An antibody Fv against a plant RING-type E3 ubiquitin transferase

The binder covers a surface made mostly of loops, including both ends of the target chain, with a helix and a short piece of strand alongside. The target is a RING-type E3 ubiquitin transferase from Pentapetalae, possibly just one domain of it. Nothing here is measured: every structure and outcome is a computed prediction.

Target: MVPASTEAIVSLPKKKEDGDEIESCSVCLEELPVGAVVSTLPCSHVFHSDCILKWLNKSHYCPICRFEMPIDE

Starting design: VH: EVQLVESGGGLVQPGGSLRLSCVASGFTFSDHEMNWVRQAPGKGLEWLSYIHGSGGTAYYADSVKGRFTISRDNAKNSMYLQMNSLRAEDTAVYYCVRFRSSSPSGSGDPLKVSWGQGTLVTVSS VL: DIVMTQSPLSLPVTPGEPASISCRSSQSLLMAGYNQLDWYLQKPGQSPQLLIYLASRRASGVPDRFSGSGSGTDFTLKISRVEAEDVGVYYCMQVADDITFGQGTRLEIK

The predicted pose of the binder on its target:
């Protein structure tokens, strides 16, 4: 397994959910309450930032479409 | 149409070496990781190795680490498996595989999985 | 390595009857909310072909009698009505770590 590059991980945009209702993250099966931090990959797929960060530290793929994030070479 | 064609299989004695080739067409080869998978006669599938699209990073299953080397030449749309110190248990059909993946260039269908026809390696005295 | 265990290893089925194949992983395959498990069918004399990806999504051209379910460590492939063309060996494959396959389930017509 090849992790995403350190630069790609630290540069990943983080955004707080500002909706008026609690959303469930269809990706990690956890609720996305107002103020939850999410990240969007270049393939446009959205995840809880903590969930995708843990994954990208061991794998450089989008969990949905396997879009390849940059790696350190 | 995506095509993967393996070659280089054959009969070899234990301790010998063999180099397999895989020629790819129908997609932007350098955008995609490539894999080797083998299947011993009458047995299941075994993943062996992965190489990143750039050719700079590779990973190996413990069963072949240190004996096999994966490489690629993106200018020739080709991937290789150098197999050294061959053993009888390496007897198998060897497949070149592109599993599900996508890349920034947007080439190919990310859900497309392609396997070559396989090339037989027989390690026998 | 994540060990993938299939059950049963041999599955004789009467045509028209349902079939069910179990796959268990030694570790959770649920990564960022998605189960990193694919199912393959290898028909006699052919290379493997993708049936199901992300545990439950059918690949293009796969008949709807095939369905996948499960999450975490326990997964199931079901065929609602087995046809003669479904004969072959079924493999689960994980992509949550370095790829590993189950041992295969040989589906045969009896």

Binder residues carry VH or VL and are numbered sequentially along each chain; residues without a prefix are the target's. Each round makes its swaps on the current lead, initially the starting design, and is compared with it.

1. Q: What does VH R100I do to predicted binding? A: It leaves it essentially unaltered. This CDR-H3 arginine rests against R66 and hydrogen-bonds to it through its backbone. Isoleucine loses that bond but touches both Y61 and R66. Nearby, VH E33 loses its salt bridge to R66, while VL Q36 gains a hydrogen bond to it. Gains and losses seem to cancel, and the lead stands.

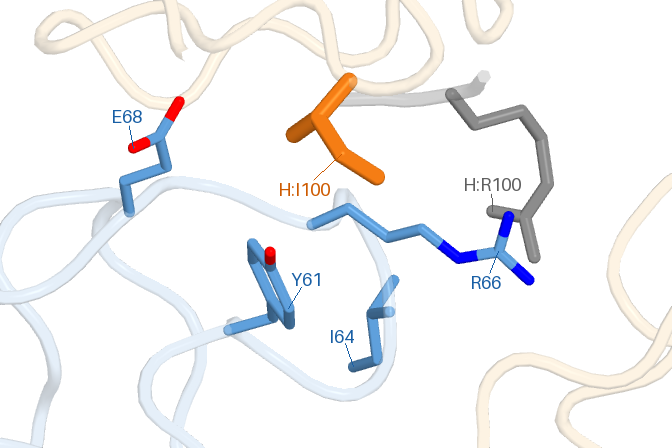
VH R100I with target Y61, I64, R66 and E68, showing the old side chain in gray, the new in orange and the target's residues in blue. Each close-up shows one of several predicted models, with close polar atoms joined by dashes; the text follows the consensus of the predictions, so the two can differ.

2. Q: Is the Fv predicted to bind better with VL Y34W? A: No, about the same. In CDR-L1, tyrosine lies against P63 and I64. The larger tryptophan also reaches V27 and F47, but VL A32 loses touch with P63. This hydrophobic patch apparently accepts either ring, and tyrosine stays.

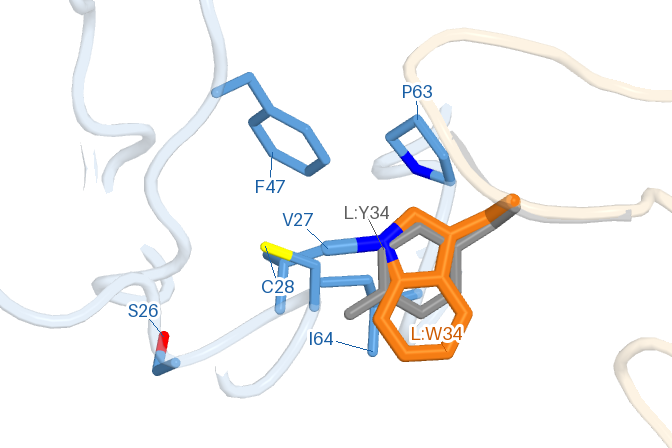
VL Y34W with target S26, V27, C28, F47, P63 and I64.

3. Q: Is VH E33M/VL G33M a poorer predicted binder than the current lead? A: Yes, far poorer. VH E33, in CDR-H1, offers a hydrogen bond to Y61 and a salt bridge to R66; VL G33, in CDR-L1, bonds backbone to backbone with V27. With both methionines, the model cannot place the Fv reliably, so we cannot read new contacts or divide the blame.

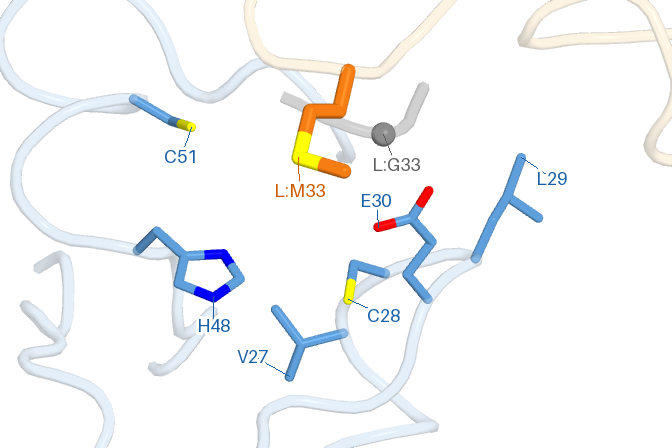
VL G33M with target V27, C28, L29, E30, H48 and C51.

4. Q: Is VL G33I expected to harm binding? A: Yes, severely. Again no dependable arrangement emerges, and this time one swap is enough. Glycine brings its backbone right up to V27; a branched side chain probably obstructs that approach or strains the loop.

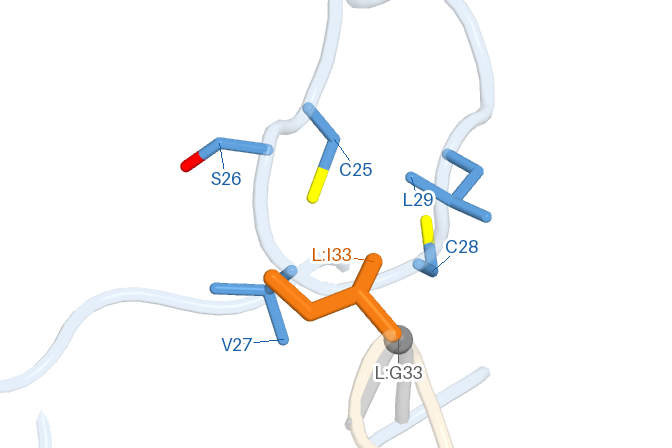
VL G33I, laid onto the earlier design's pose, with target C25, S26, V27, C28 and L29.

5. Q: Would VH E33S be preferred over the current lead? A: Yes, it is predicted to bind better. Serine gives up the glutamate's links to Y61 and R66 and instead hydrogen-bonds to E68 through both side chain and backbone. VL V95 also comes against R66. Why might losing a salt bridge help? Plausibly, a small neutral donor suits the acidic E68 better than another acid does. This becomes the current lead.

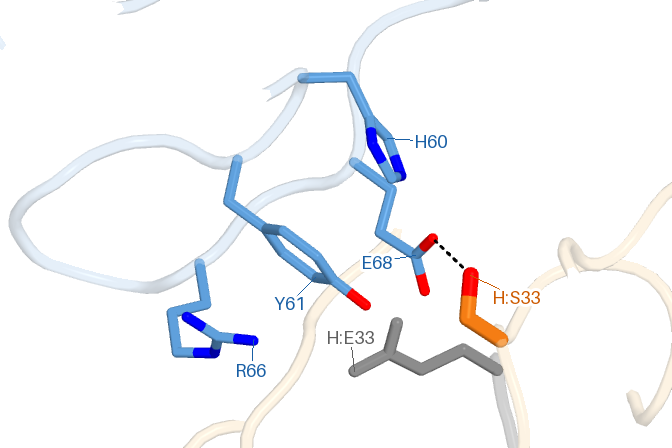
VH E33S with target H60, Y61, R66 and E68.

6. Q: How does VH P104A/VL G33K affect predicted binding? A: It reduces it. In CDR-H3, alanine keeps the proline's contact with F67. The lysine trades glycine's backbone bond to V27 for a hydrogen bond to H48, and VL L30 leaves L29. Round 4 makes the lysine a suspect, though removing proline could also loosen its loop. Neither swap is kept.

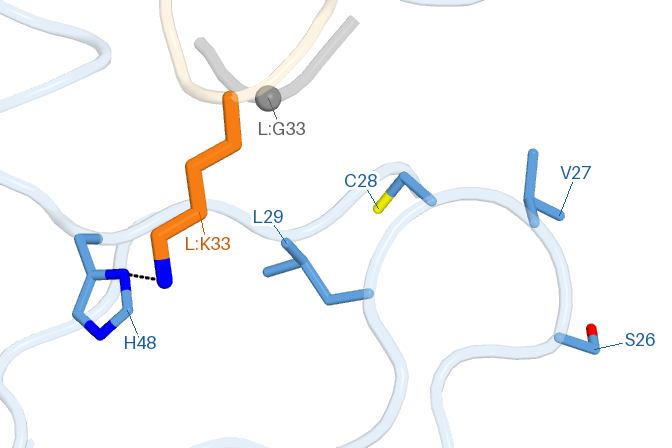
VL G33K with target S26, V27, C28, L29 and H48.

7. Q: Is the Fv predicted to bind better with VL V95F? A: Yes, better. Both residues at this CDR-L3 position touch R66, but an aromatic ring offers arginine a broad face and possibly a cation–π interaction. The close approach of the like-charged VH R100 and R66 also disappears, which may help, although VL L30 loses contact with L29. The phenylalanine joins the current lead.

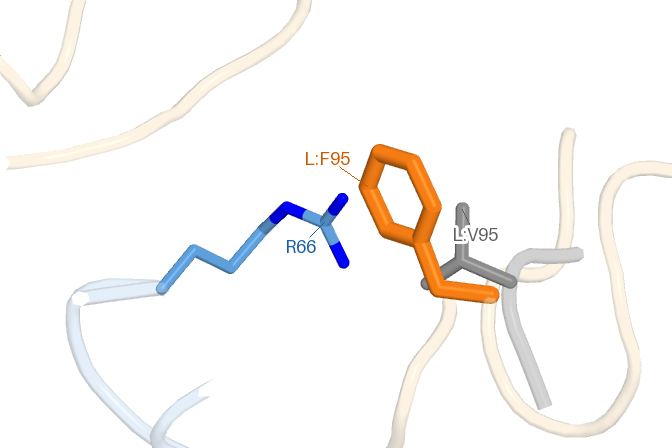
VL V95F with target R66.

8. Q: Is VL G33S a poorer predicted binder than the current lead? A: Yes, poorer. Glycine now only grazes V27, whereas serine bonds with its backbone and also touches and hydrogen-bonds to S26 and L29. These added contacts do not explain the decline. Perhaps the loop needs a backbone shape that glycine adopts most easily. Glycine stays.

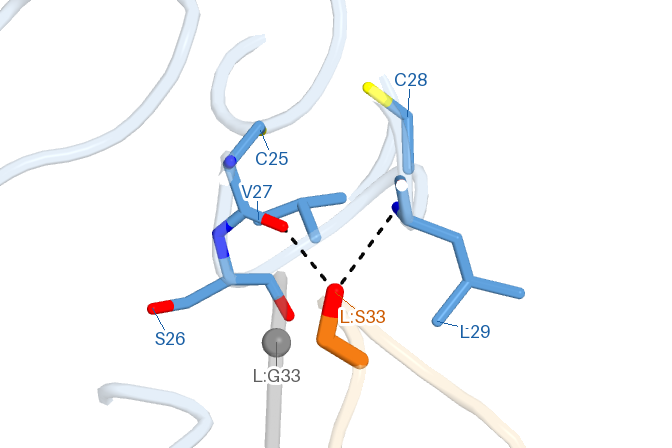
VL G33S with target C25, S26, V27, C28 and L29.

9. Q: Is VL L30Y/D98P expected to harm binding? A: Yes, badly. In CDR-L1, the leucine touches V27, while tyrosine meets L29 instead. In CDR-L3, aspartate hydrogen-bonds to the backbone of M1, which proline only brushes. Further off, VH R100 and VH S102 lose backbone bonds to R66, VH H52 loses its bond to E73, and VH R100 again brings its charge near R66. The disturbance appears to spread, though we cannot say from which swap.

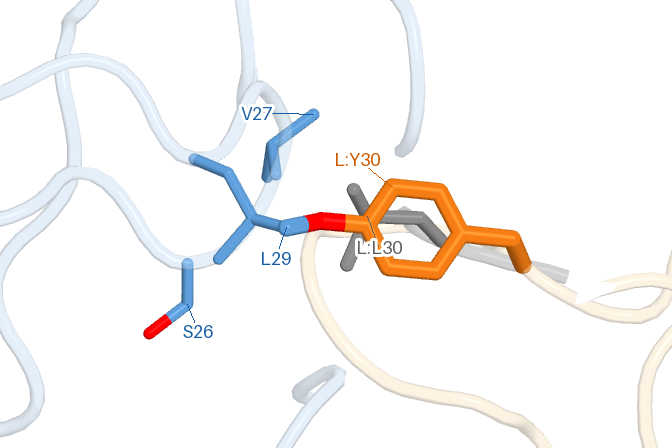
VL L30Y with target S26, V27 and L29.

10. Q: Would VH G53K/S102A be preferred over the current lead? A: Yes, its predicted binding is better. In CDR-H2, glycine has no steady contact, and lysine only skims E68, though their charges are complementary. In CDR-H3, serine bonds to the backbones of R66 and F67; alanine bonds to the backbone of C65 and nestles against C65 and F67. VH Y50 leaves V2 to hydrogen-bond with Y61 and E68, and VH R100 gains a bond to I64, while VH Y59 loses its bond to M1 and VH P104 leaves F67. Neither swap can claim the credit alone, and both are carried forward.

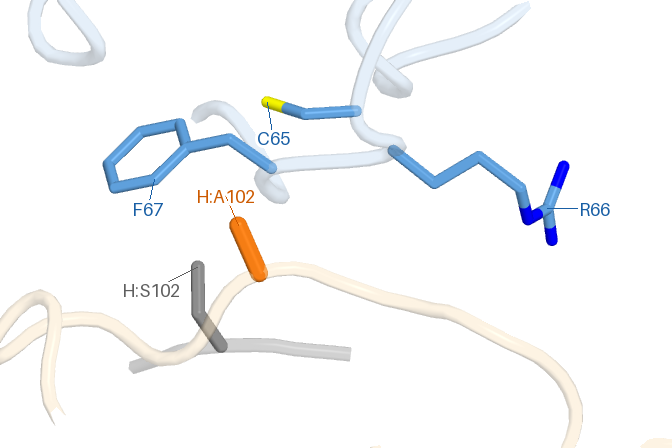
VH S102A with target C65, R66 and F67.

11. Q: What does VH Y50M/VL G33L do to predicted binding? A: It reduces it. Methionine cannot replace the CDR-H2 tyrosine's hydrogen bonds to Y61 and E68, and merely brushes V2. Leucine exchanges glycine's faint contacts with S26 and V27 for equally faint ones with E30 and H48. Either change could be costly, and the lead stands.

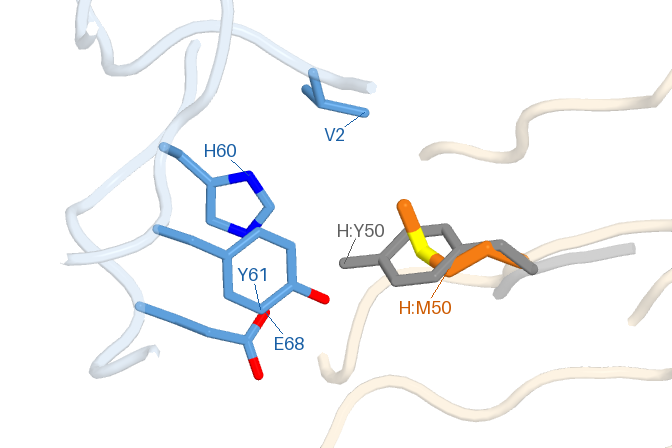
VH Y50M with target V2, H60, Y61 and E68.

12. Q: Is the Fv predicted to bind better with VH S33T/Y50V? A: No, far worse. Both original residues hydrogen-bond to E68, and the variant has no trustworthy placement. Threonine keeps a hydroxyl but adds bulk, while valine loses both ring and hydroxyl. Disturbing two partners of E68 together may be too much.

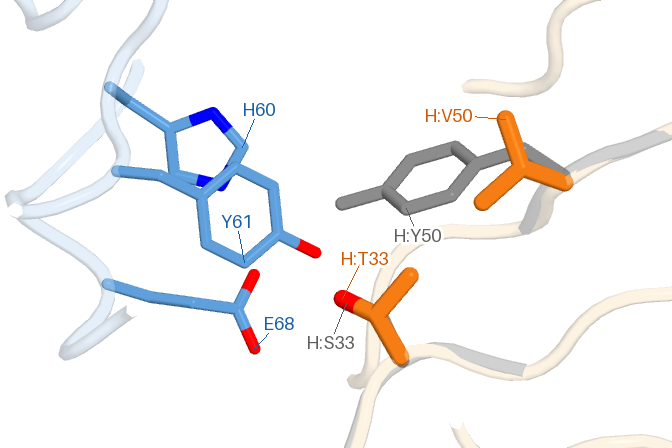
VH S33T/Y50V, laid onto the earlier design's pose, with target H60, Y61 and E68.

13. Q: Is VL G33E/A96E a poorer predicted binder than the current lead? A: Yes, poorer. VL E33 hydrogen-bonds to H48 in place of glycine's light touch on S26 and V27. In CDR-L3, alanine just reaches M1 and W55, whereas VL E96 forms a salt bridge with K58. The new bonds do not account for the result; losing the glycine may, as round 8 suggests.

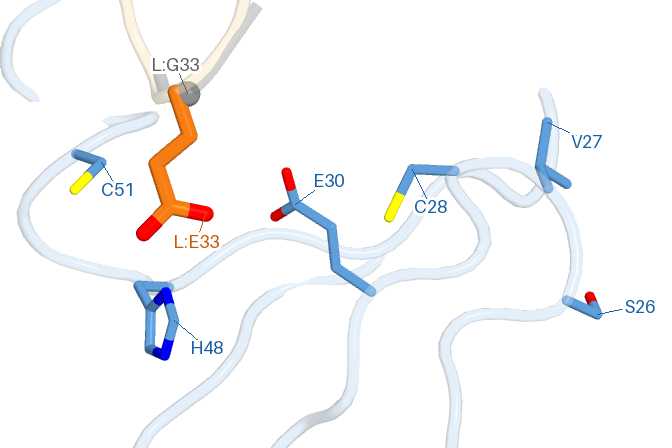
VL G33E with target S26, V27, C28, E30, H48 and C51.

14. Q: Is VH T57S/VL L54N expected to harm binding? A: Yes, it is. The CDR-H2 threonine sits against V2 and I71 and hydrogen-bonds to E73; serine, a methyl shorter, loses the bond and hardly reaches the other two. In CDR-L2, asparagine replaces leucine's nonpolar contact with I64 by a hydrogen bond to its backbone. Both shed hydrophobic contact, which new polar bonds seemingly fail to repay.

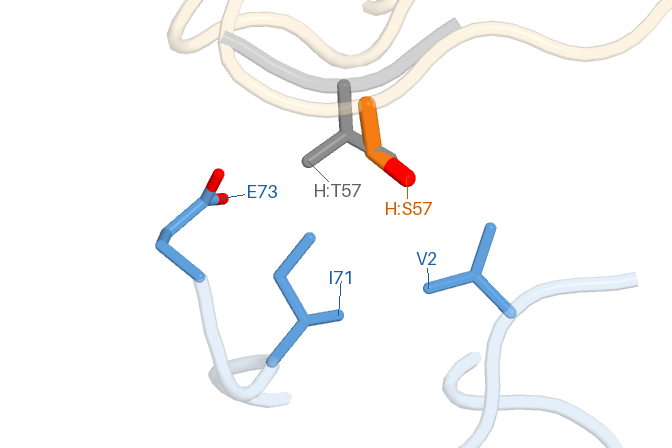
VH T57S with target V2, I71 and E73.

15. Q: Would VH S33D/G56N be preferred over the current lead? A: No, the lead is predicted to bind far better. Aspartate hydrogen-bonds to H60 and Y61 but puts a negative charge beside E68, the serine's former partner. VH Y50 loses its bonds to Y61 and E68. In CDR-H2, asparagine only grazes E73, as glycine does. Repulsion is the likelier cause, in keeping with round 5, though the swaps are not tested apart.

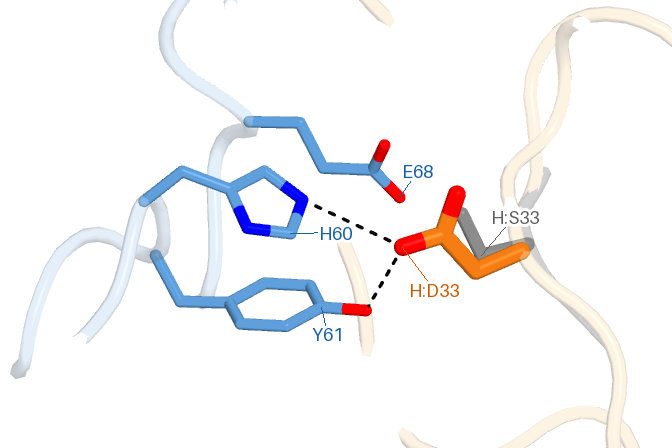
VH S33D with target H60, Y61 and E68.

The best design is the lead from round 10, carrying VH E33S/G53K/S102A and VL V95F. It is predicted to bind far better than the start, with moderate confidence in the modelled interface.

Final design: VH: EVQLVESGGGLVQPGGSLRLSCVASGFTFSDHSMNWVRQAPGKGLEWLSYIHKSGGTAYYADSVKGRFTISRDNAKNSMYLQMNSLRAEDTAVYYCVRFRSASPSGSGDPLKVSWGQGTLVTVSS VL: DIVMTQSPLSLPVTPGEPASISCRSSQSLLMAGYNQLDWYLQKPGQSPQLLIYLASRRASGVPDRFSGSGSGTDFTLKISRVEAEDVGVYYCMQFADDITFGQGTRLEIK

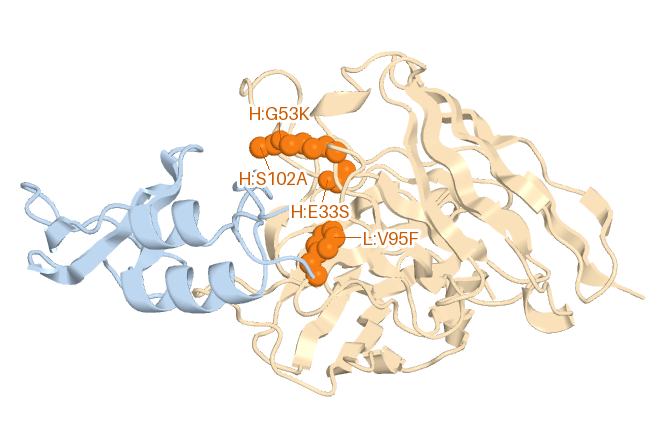
The final complex, with the target in pale blue, the binder in pale orange and the side chains that differ from the start as orange spheres.

So what does this target want? Chiefly, the predictions favor a good fit to the loop from Y61 to E68. That means neutral hydrogen-bond donors for E68, a small serine at VH 33 and a tyrosine at VH 50, and an aromatic ring at VL 95 against R66. CDR-H3 supplies backbone bonds along this loop, with VH A102 and VH K53 favored as a pair. Around it, the best design keeps an aromatic at VL 34 over P63 and I64, leucine at VL 54 against I64, threonine at VH 57 meeting V2, I71 and E73, and aspartate at VL 98 bonding to M1, though the last three are tested only in paired swaps.

The predictions argue against an acid at VH 33, against trading hydrophobic contact for polar bonds, and above all against replacing VL G33: every variant that does so fares worse, even when it adds hydrogen bonds.